# Fitting a nanobody to a PemK family regulator

The starting design was a 114-residue nanobody (VHH) set against a PemK family transcriptional regulator from Paenibacillus polymyxa. All structures and outcomes described here were predicted by computer, and none was verified in the laboratory.

Target sequence: MNATLERERVDAKLIKKFDVWMADLGKPEGSVQAGVRPVMVISNNIGNRFSPVVVVVPITAQIQKAKLPTHVLMRKEDCGIDRDSVVQFEQHITILKDKLSVKFFEAPAKYRTVMNDALHMSTADI

Starting nanobody: QVQLVESGGGLVQVGGSLRLSCVVSGSILNAYMMGWYRQAPGKRREMVADIRDDGTIDYAGSVKGRFTISRDNAKKTSYLQMNNVKPEDTGVYYCRLLGFTEYWGQGTQVTVSS

Backbone model:
């Protein structure tokens, strides 16, 4: 009886804030980013552990678009990826945990301050 | 720099078998999907088979039951076993990897002769 519940918990994904995953965001709706694409988790780790959902933001290699204070450039050298990429902290998307498929990397520690600042800006009363 | 290298292409008789391999070289993060596509002269490139990180497999209807895709994550390799080949299987076969970014191989020619 208790062993069955423990096995189900052991199978749960380990999802942490600022980790980068592949996600299936489904079909496009308006200007919302969609499809299978890299995302970064922005929900806190209490929610990530206990909630059936997480909040994510999309990542794009199209870095030549107009830049917002909510955009964070991740250098390819820091992340072990082939192209510099931008995290778009203004584009909050709530998804079920089962929409996360593979984990690519954890954001390097050097980015935590700038990411927290961009996330704060995305919801700030200004 | 990540590269995908296909091998195993060549000439095969109708009804025969051929095994294609795709080796990923370079430093790569986890791959979400590996797959095989093909292009015959004058036709569009079409999906042949995909295999996801969780083992989910999808085949084009024209190859289902004859072709088998597999992957060996430790060797960073994808395989396409082609059995009971037909003339319409002739074309250039491309390996595809979808990870944080998308990668394509240069292709390997498969020619089915009678």
């Amino acid at each position: 009886m208790n062993a069955t519940l423990e096995r189900e918990r052991v199978d749960a994904k380990l999802i942490k804030k600022f980790d980068v995953w592949m996600a299936d965001l489904g079909k496009p709706e308006g200007s919302v980013q969609a499809g299978v694409r890299p995302v970064m988790v922005i929900s806190n780790n209490i929610g990530n552990r206990f909630s059936p959902v997480v909040v994510v933001v999309p990542i794009t290699a199209q870095i030549q678009k107009a830049k917002l204070p909510t955009h964070v450039l991740m250098r390819k050298e820091d992340c072990g990826i082939d192209r510099d990429s931008v995290v778009q902290f203004e584009q909050h998307i709530t998804i079920l945990k089962d929409k996360l498929s593979v984990k690519f990397f954890e954001a390097p520690a050097k980015y935590r301050t700038v990411m927290n600042d961009a996330l704060h800006m995305s919801t700030a009363d200004i | 720099q990540v590269q995908l290298v296909e091998s195993g292409g060549g000439l095969v008789q109708v009804g025969g078998s051929l095994r294609l391999s795709c080796v990923v070289s370079g430093s790569i993060l986890n791959a979400y999907m590996m797959g095989w596509y093909r292009q015959a002269p004058g036709k569009r490139r079409e999906m042949v088979a995909d295999i996801r990180d969780d083992g989910t497999i999808d085949y084009a209807g024209s190859v289902k039951g004859r072709f088998t895709i597999s992957r060996d994550n430790a060797k960073k390799t994808s395989y396409l076993q082609m059995n009971n080949v037909k003339p319409e299987d002739t074309g250039v076969y491309y390996c595809r990897l979808l990870g944080f970014t998308e990668y394509w191989g240069q292709g390997t020619q498969v020619t089915v002769s009678s």

Residues are numbered sequentially along each chain, not by an antibody convention, and every mutation was made in the binder.

The nanobody sat on a largely hydrophobic surface of strands and adjoining loops. From CDR3, F100 nestled among target residues V20, P38, I59, I81, S85, F104 and F105, while the binder's Y103 lay against target D82 and hydrogen bonded to it. In CDR1, L29 rested on target F104 and F105, N30 hydrogen bonded to the backbone of target K103, and Y32 covered target M22, V36 and S101. D53, in CDR2, leaned on target V102.

## CDR1 and CDR3 on the strands and the D82 loop

The first candidate changed Y to M at position 32, which was predicted to be strongly deleterious. Methionine kept the contact with target M22 but traded V36 and S101 for V102. The nanobody shifted, bringing its L98 onto target V36 and its T101 onto target R83, while its D53 left target V102. A flexible chain was probably a poor substitute for a broad, flat ring.

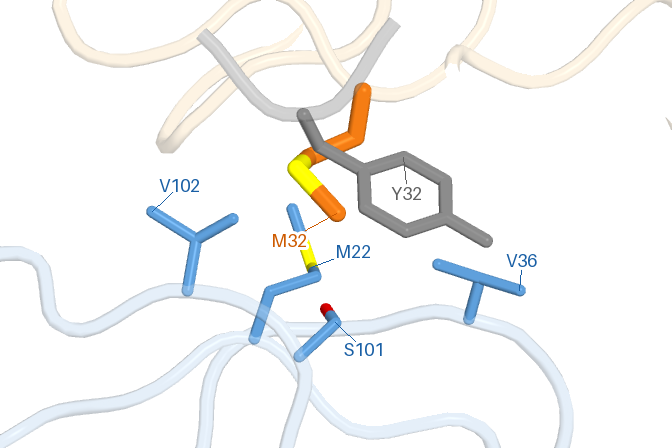
Y to M at position 32 beside target M22, V36, S101 and V102, with the old side chain in gray, the new one in orange and target residues in blue. In every panel, a dashed line is a polar contact in that particular model; the description keeps to bonds found in a majority of the models.

Mutating Y to P at position 103 greatly reduced predicted binding. The tyrosine had both touched target D82 and hydrogen bonded to it, whereas the proline variant could not be placed reliably on the target. Proline has no hydroxyl to offer a carboxylate and also restricts the backbone, and either property could have mattered.

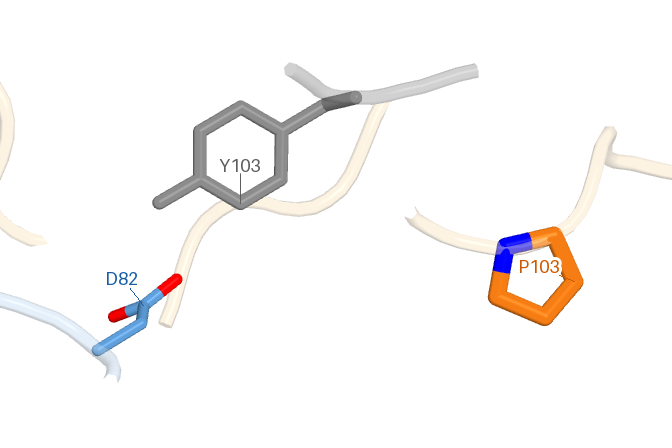
Y to P at position 103 near target D82, with the variant laid onto the earlier design's pose.

In CDR1, L to W at position 29 was predicted to impair binding severely. Leucine had rested on target F104 and F105, but with tryptophan no dependable binding arrangement emerged. Although tryptophan often suits aromatic surfaces, its fused rings may have been too bulky for this site.

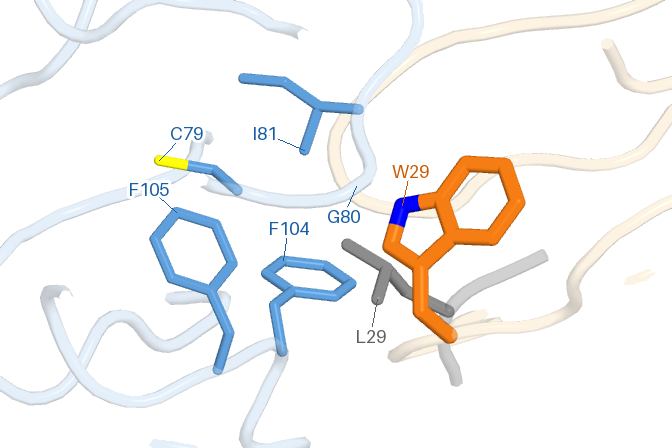
L to W at position 29, overlaid on the earlier pose, with target C79, G80, I81, F104 and F105.

The change of F to I at position 100 was predicted to be deleterious. Isoleucine still met target I81, F104 and F105 but no longer reached V20, P38, I59 or S85. As the nanobody moved, its L29 slid from target F104 and F105 to I81 and D82, and its N30 lost the bond to target K103. The smaller, branched side chain apparently could not fill the space that the phenyl ring had occupied.

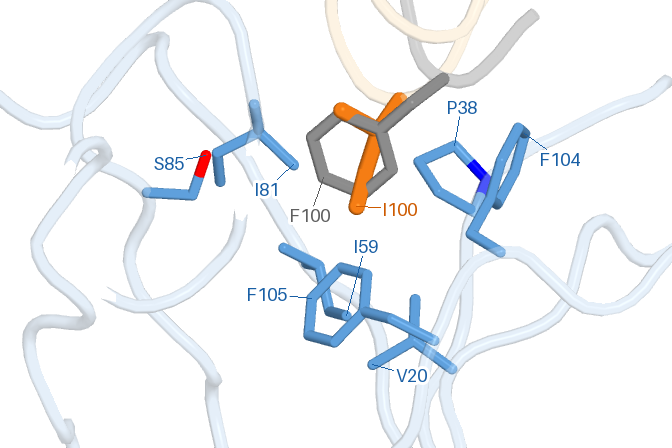
F to I at position 100 among target V20, P38, I59, I81, S85, F104 and F105.

With Y to E at position 103, predicted binding was reduced. Where tyrosine had hydrogen bonded to target D82, glutamate placed a negative charge beside that acidic residue, and the pose changed. It did form a salt bridge with target R83, but this seemingly did not repay the repulsion and the lost contact. A new charge has to be judged against all its neighbors.

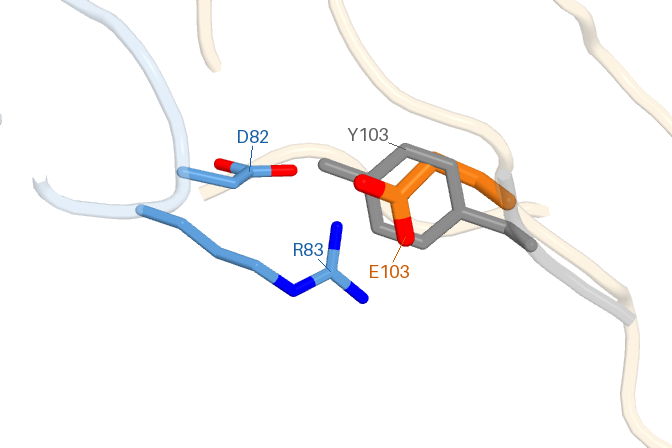
Y to E at position 103 with target D82 and R83.

Next came L to A at position 29, a mutation predicted to impair binding. Alanine gave up target F104 and F105, and its backbone hydrogen bonded to target D82 instead. The repositioned nanobody gained contacts, including a salt bridge from its R52 to target D24, but lost others, including the bond from its N30 to target K103. A methyl group was probably too short to hold CDR1 on the aromatic patch.

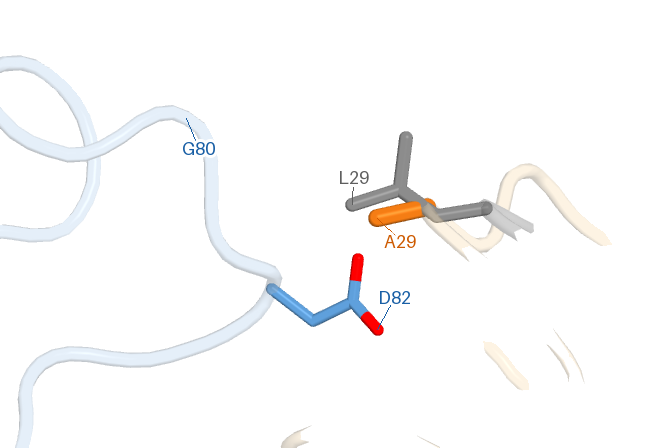
L to A at position 29 near target G80 and D82, with the old binder laid onto the new pose.

A candidate carrying Y to Q at position 32 showed a steep fall in predicted binding. Tyrosine's contacts with target M22, V36 and S101 gave way to a complex too uncertain to interpret. Glutamine can form hydrogen bonds, but it likely offered too little nonpolar surface to the methionine and valine.

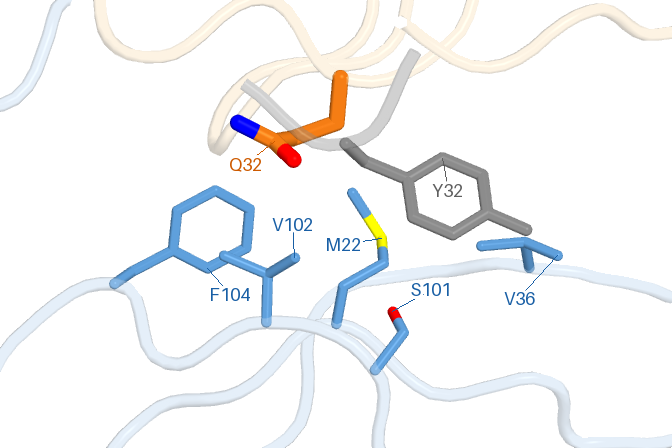
Y to Q at position 32 with target M22, V36, S101, V102 and F104.

Changing Y to R at position 32 was predicted to be highly deleterious. The nanobody had no trustworthy placement, so no new contacts could be assigned. A long, positively charged side chain was presumably ill suited to the hydrophobic surface of target M22 and V36 that the ring had covered.

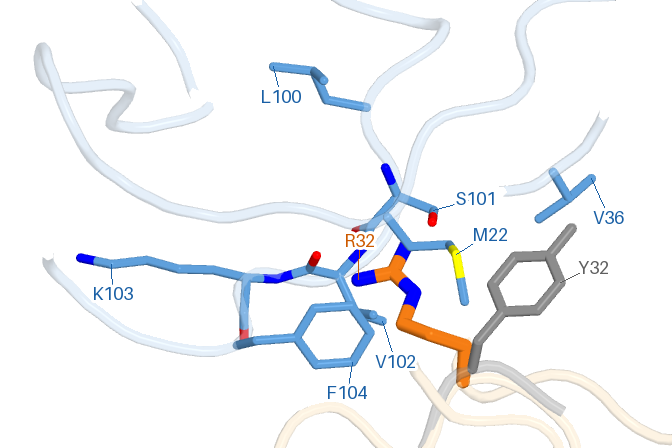
Y to R at position 32, overlaid on the earlier pose, with target M22, V36 and L100 through F104.

The mutation of L to F at position 29 was predicted to improve binding. Phenylalanine retained leucine's contacts with target F104 and F105 and extended to G80 and I81 in the neighboring loop. Taken with the alanine and tryptophan results, this suggested a preferred size: a single ring could span strand and loop without crowding them. This candidate became the best design so far, and F29 was carried forward.

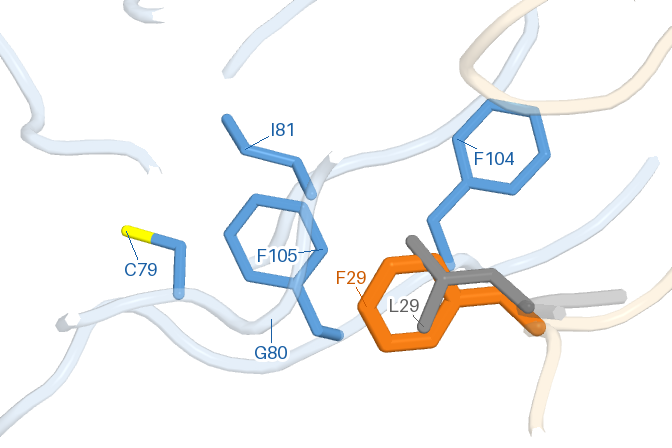
L to F at position 29 with target C79, G80, I81, F104 and F105.

## Around target M22 and V102

On the F29 design, L to A at position 98 was predicted to be deleterious. This CDR3 leucine had pressed against target M22, which alanine only grazed. The nanobody resettled: its N30 and D53 left target V102, and N30 lost its bond to target K103, although N30 and Y32 found other contacts. Leucine's reach may have helped steady the original pose.

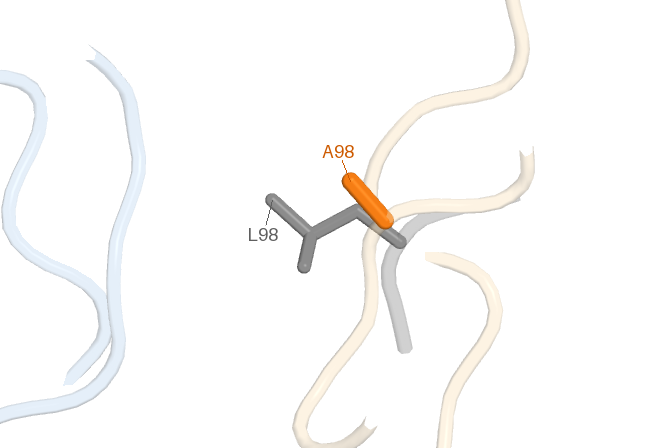
L to A at position 98, with the old binder laid onto the new pose.

When Y to M at position 32 was tried alongside F29, predicted binding dropped sharply. Methionine again touched target M22 and V102 while missing V36 and S101. The pose shifted, taking the binder's F29 off target F105 and breaking the bond from its N30 to target K103. The gain at position 29 evidently had not made the tyrosine dispensable.

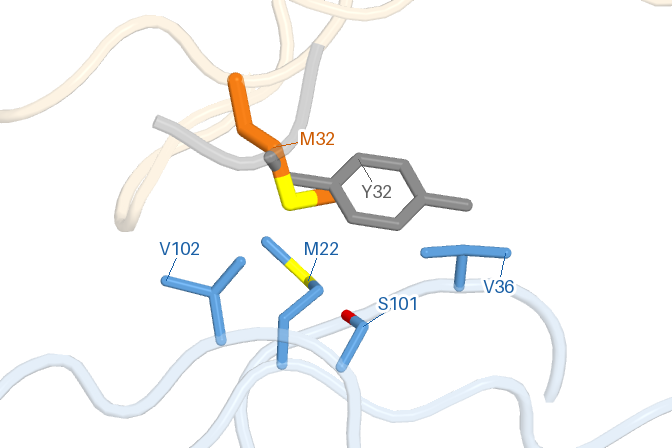
Y to M at position 32 in the F29 design, with target M22, V36, S101 and V102.

The following candidate, Y to L at position 32, was predicted to impair binding greatly. Like methionine, leucine kept target M22 and exchanged V36 and S101 for V102. The nanobody moved, and its N30 and D53 lost their former partners. Hydrophobicity alone thus appeared insufficient here, although these variants did not separate the value of tyrosine's ring from that of its hydroxyl.

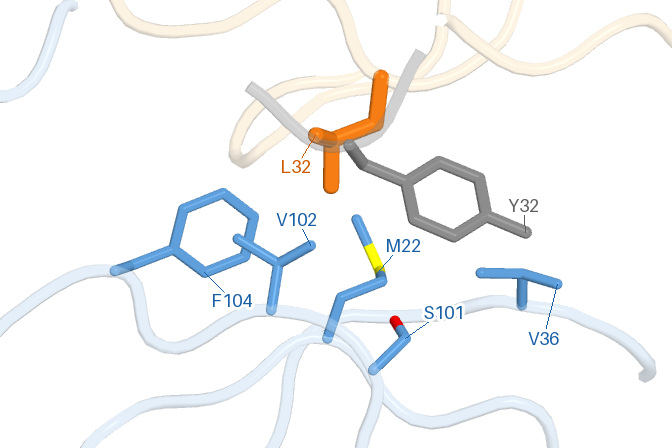
Y to L at position 32 with target M22, V36, S101, V102 and F104.

In CDR3, G to N at position 99 was predicted to be strongly deleterious. Both residues merely brushed target M22 and F104, yet the pose changed. The binder's R52 and D53 gained salt bridges to target D24 and R7 respectively, while its F29 came away from target G80, I81 and F104. Glycine may have allowed a loop shape or close approach that asparagine could not, and the new charge pairs did not appear to compensate.

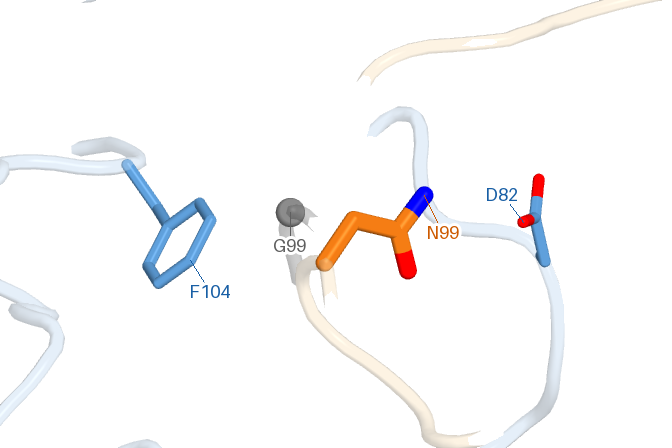
G to N at position 99 with target D82 and F104.

Predicted binding was much reduced by A to F at position 31. Neither side chain made more than glancing contact with target V102, so the larger ring gained no useful packing. The binder's F29 lost touch with target G80, but that small change did not explain so large an effect.

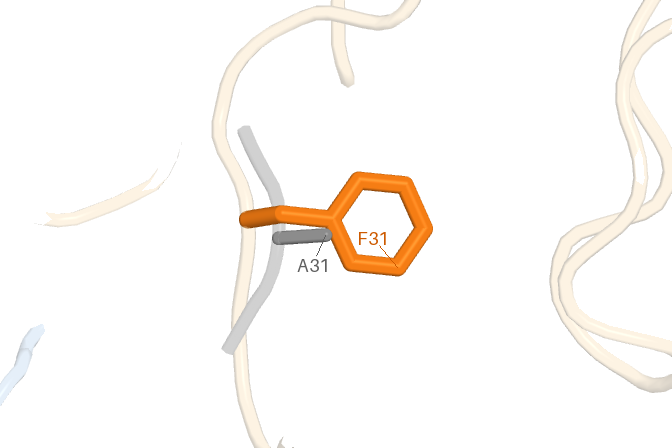
A to F at position 31 of the binder.

Exchanging L to I at position 98 was predicted to impair binding. Leucine's firm contact with target M22 became a light touch on M22 and V36. As with alanine here, the binder's N30 and Y32 gained contacts, but N30 lost its bond to target K103 and, along with D53, left target V102. Isoleucine is the same size as leucine but branches nearer the backbone, so shape probably mattered as well as bulk.

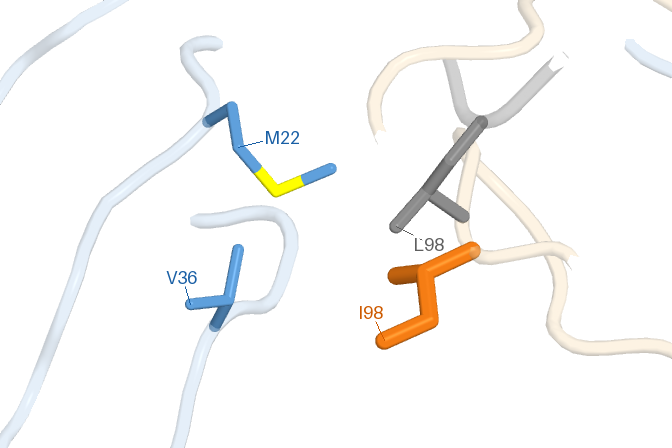
L to I at position 98 with target M22 and V36.

## Polar positions in CDR3 and CDR2

The mutation of T to S at position 101 was predicted to be beneficial. Serine hydrogen bonded to target D82 just as threonine had, so the contacts did not account for the gain. Removing the methyl group may have let the hydroxyl or the loop settle more comfortably. With binder S101 added to F29, this became the best design so far.

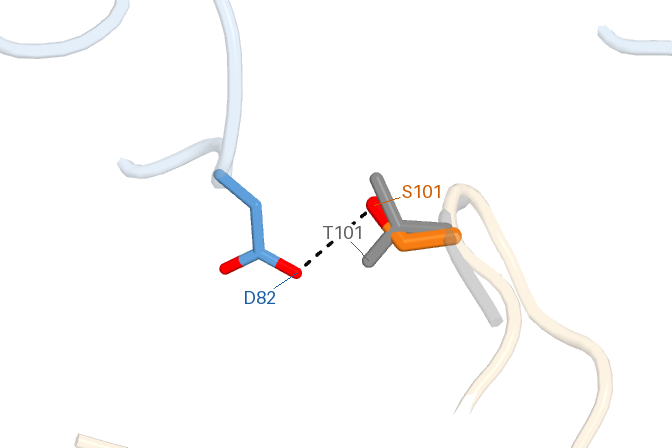
T to S at binder position 101 beside target D82.

In CDR2, D to N at position 58 was predicted to be neutral. Neither residue made lasting contact with the target, which probably explained why removing the charge mattered little. The binder's L98 lost its contact with target M22 without an evident cost. The mutation was not kept.

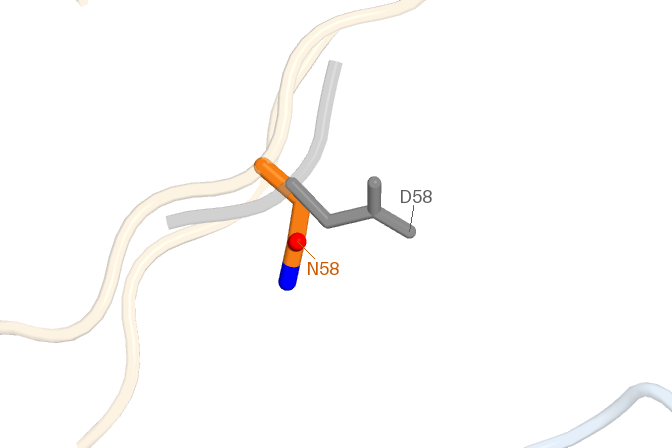
D to N at position 58 of the binder.

## The interface as a whole

The best design overall combined L to F at position 29 with T to S at position 101. Its predicted binding was greatly improved over the start, and its interface was modelled with confidence.

Final nanobody: QVQLVESGGGLVQVGGSLRLSCVVSGSIFNAYMMGWYRQAPGKRREMVADIRDDGTIDYAGSVKGRFTISRDNAKKTSYLQMNNVKPEDTGVYYCRLLGFSEYWGQGTQVTVSS

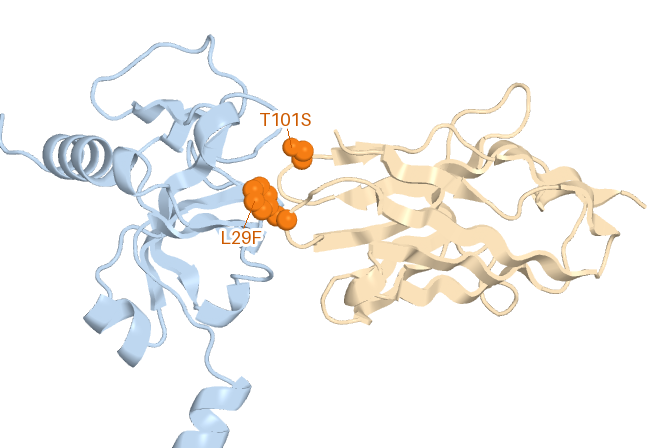
The final complex, with the target in pale blue, the binder in pale orange and the side chains that differ from the start as orange spheres.

The predictions favored a binder that covered the target's hydrophobic strands with well-fitted aromatic side chains. These were phenylalanine at position 100, reaching target V20, P38 and I59; phenylalanine at position 29, spanning from target F104 and F105 to G80 and I81; and tyrosine at position 32, over target M22, V36 and S101. In support, they preferred leucine at position 98 against target M22, and the small residues A31 and G99 in the binder's loops.

Around that core, they favored uncharged hydrogen bond donors: binder S101 and Y103 toward target D82, and binder N30 toward the backbone of target K103, though N30 itself was never varied. They disfavored nonaromatic replacements at positions 32, 100 and 103, alanine or tryptophan at 29, added bulk at 31 or 99, and a negative charge next to target D82. New salt bridges were predicted to be a poor trade whenever they came at the expense of the aromatic contacts.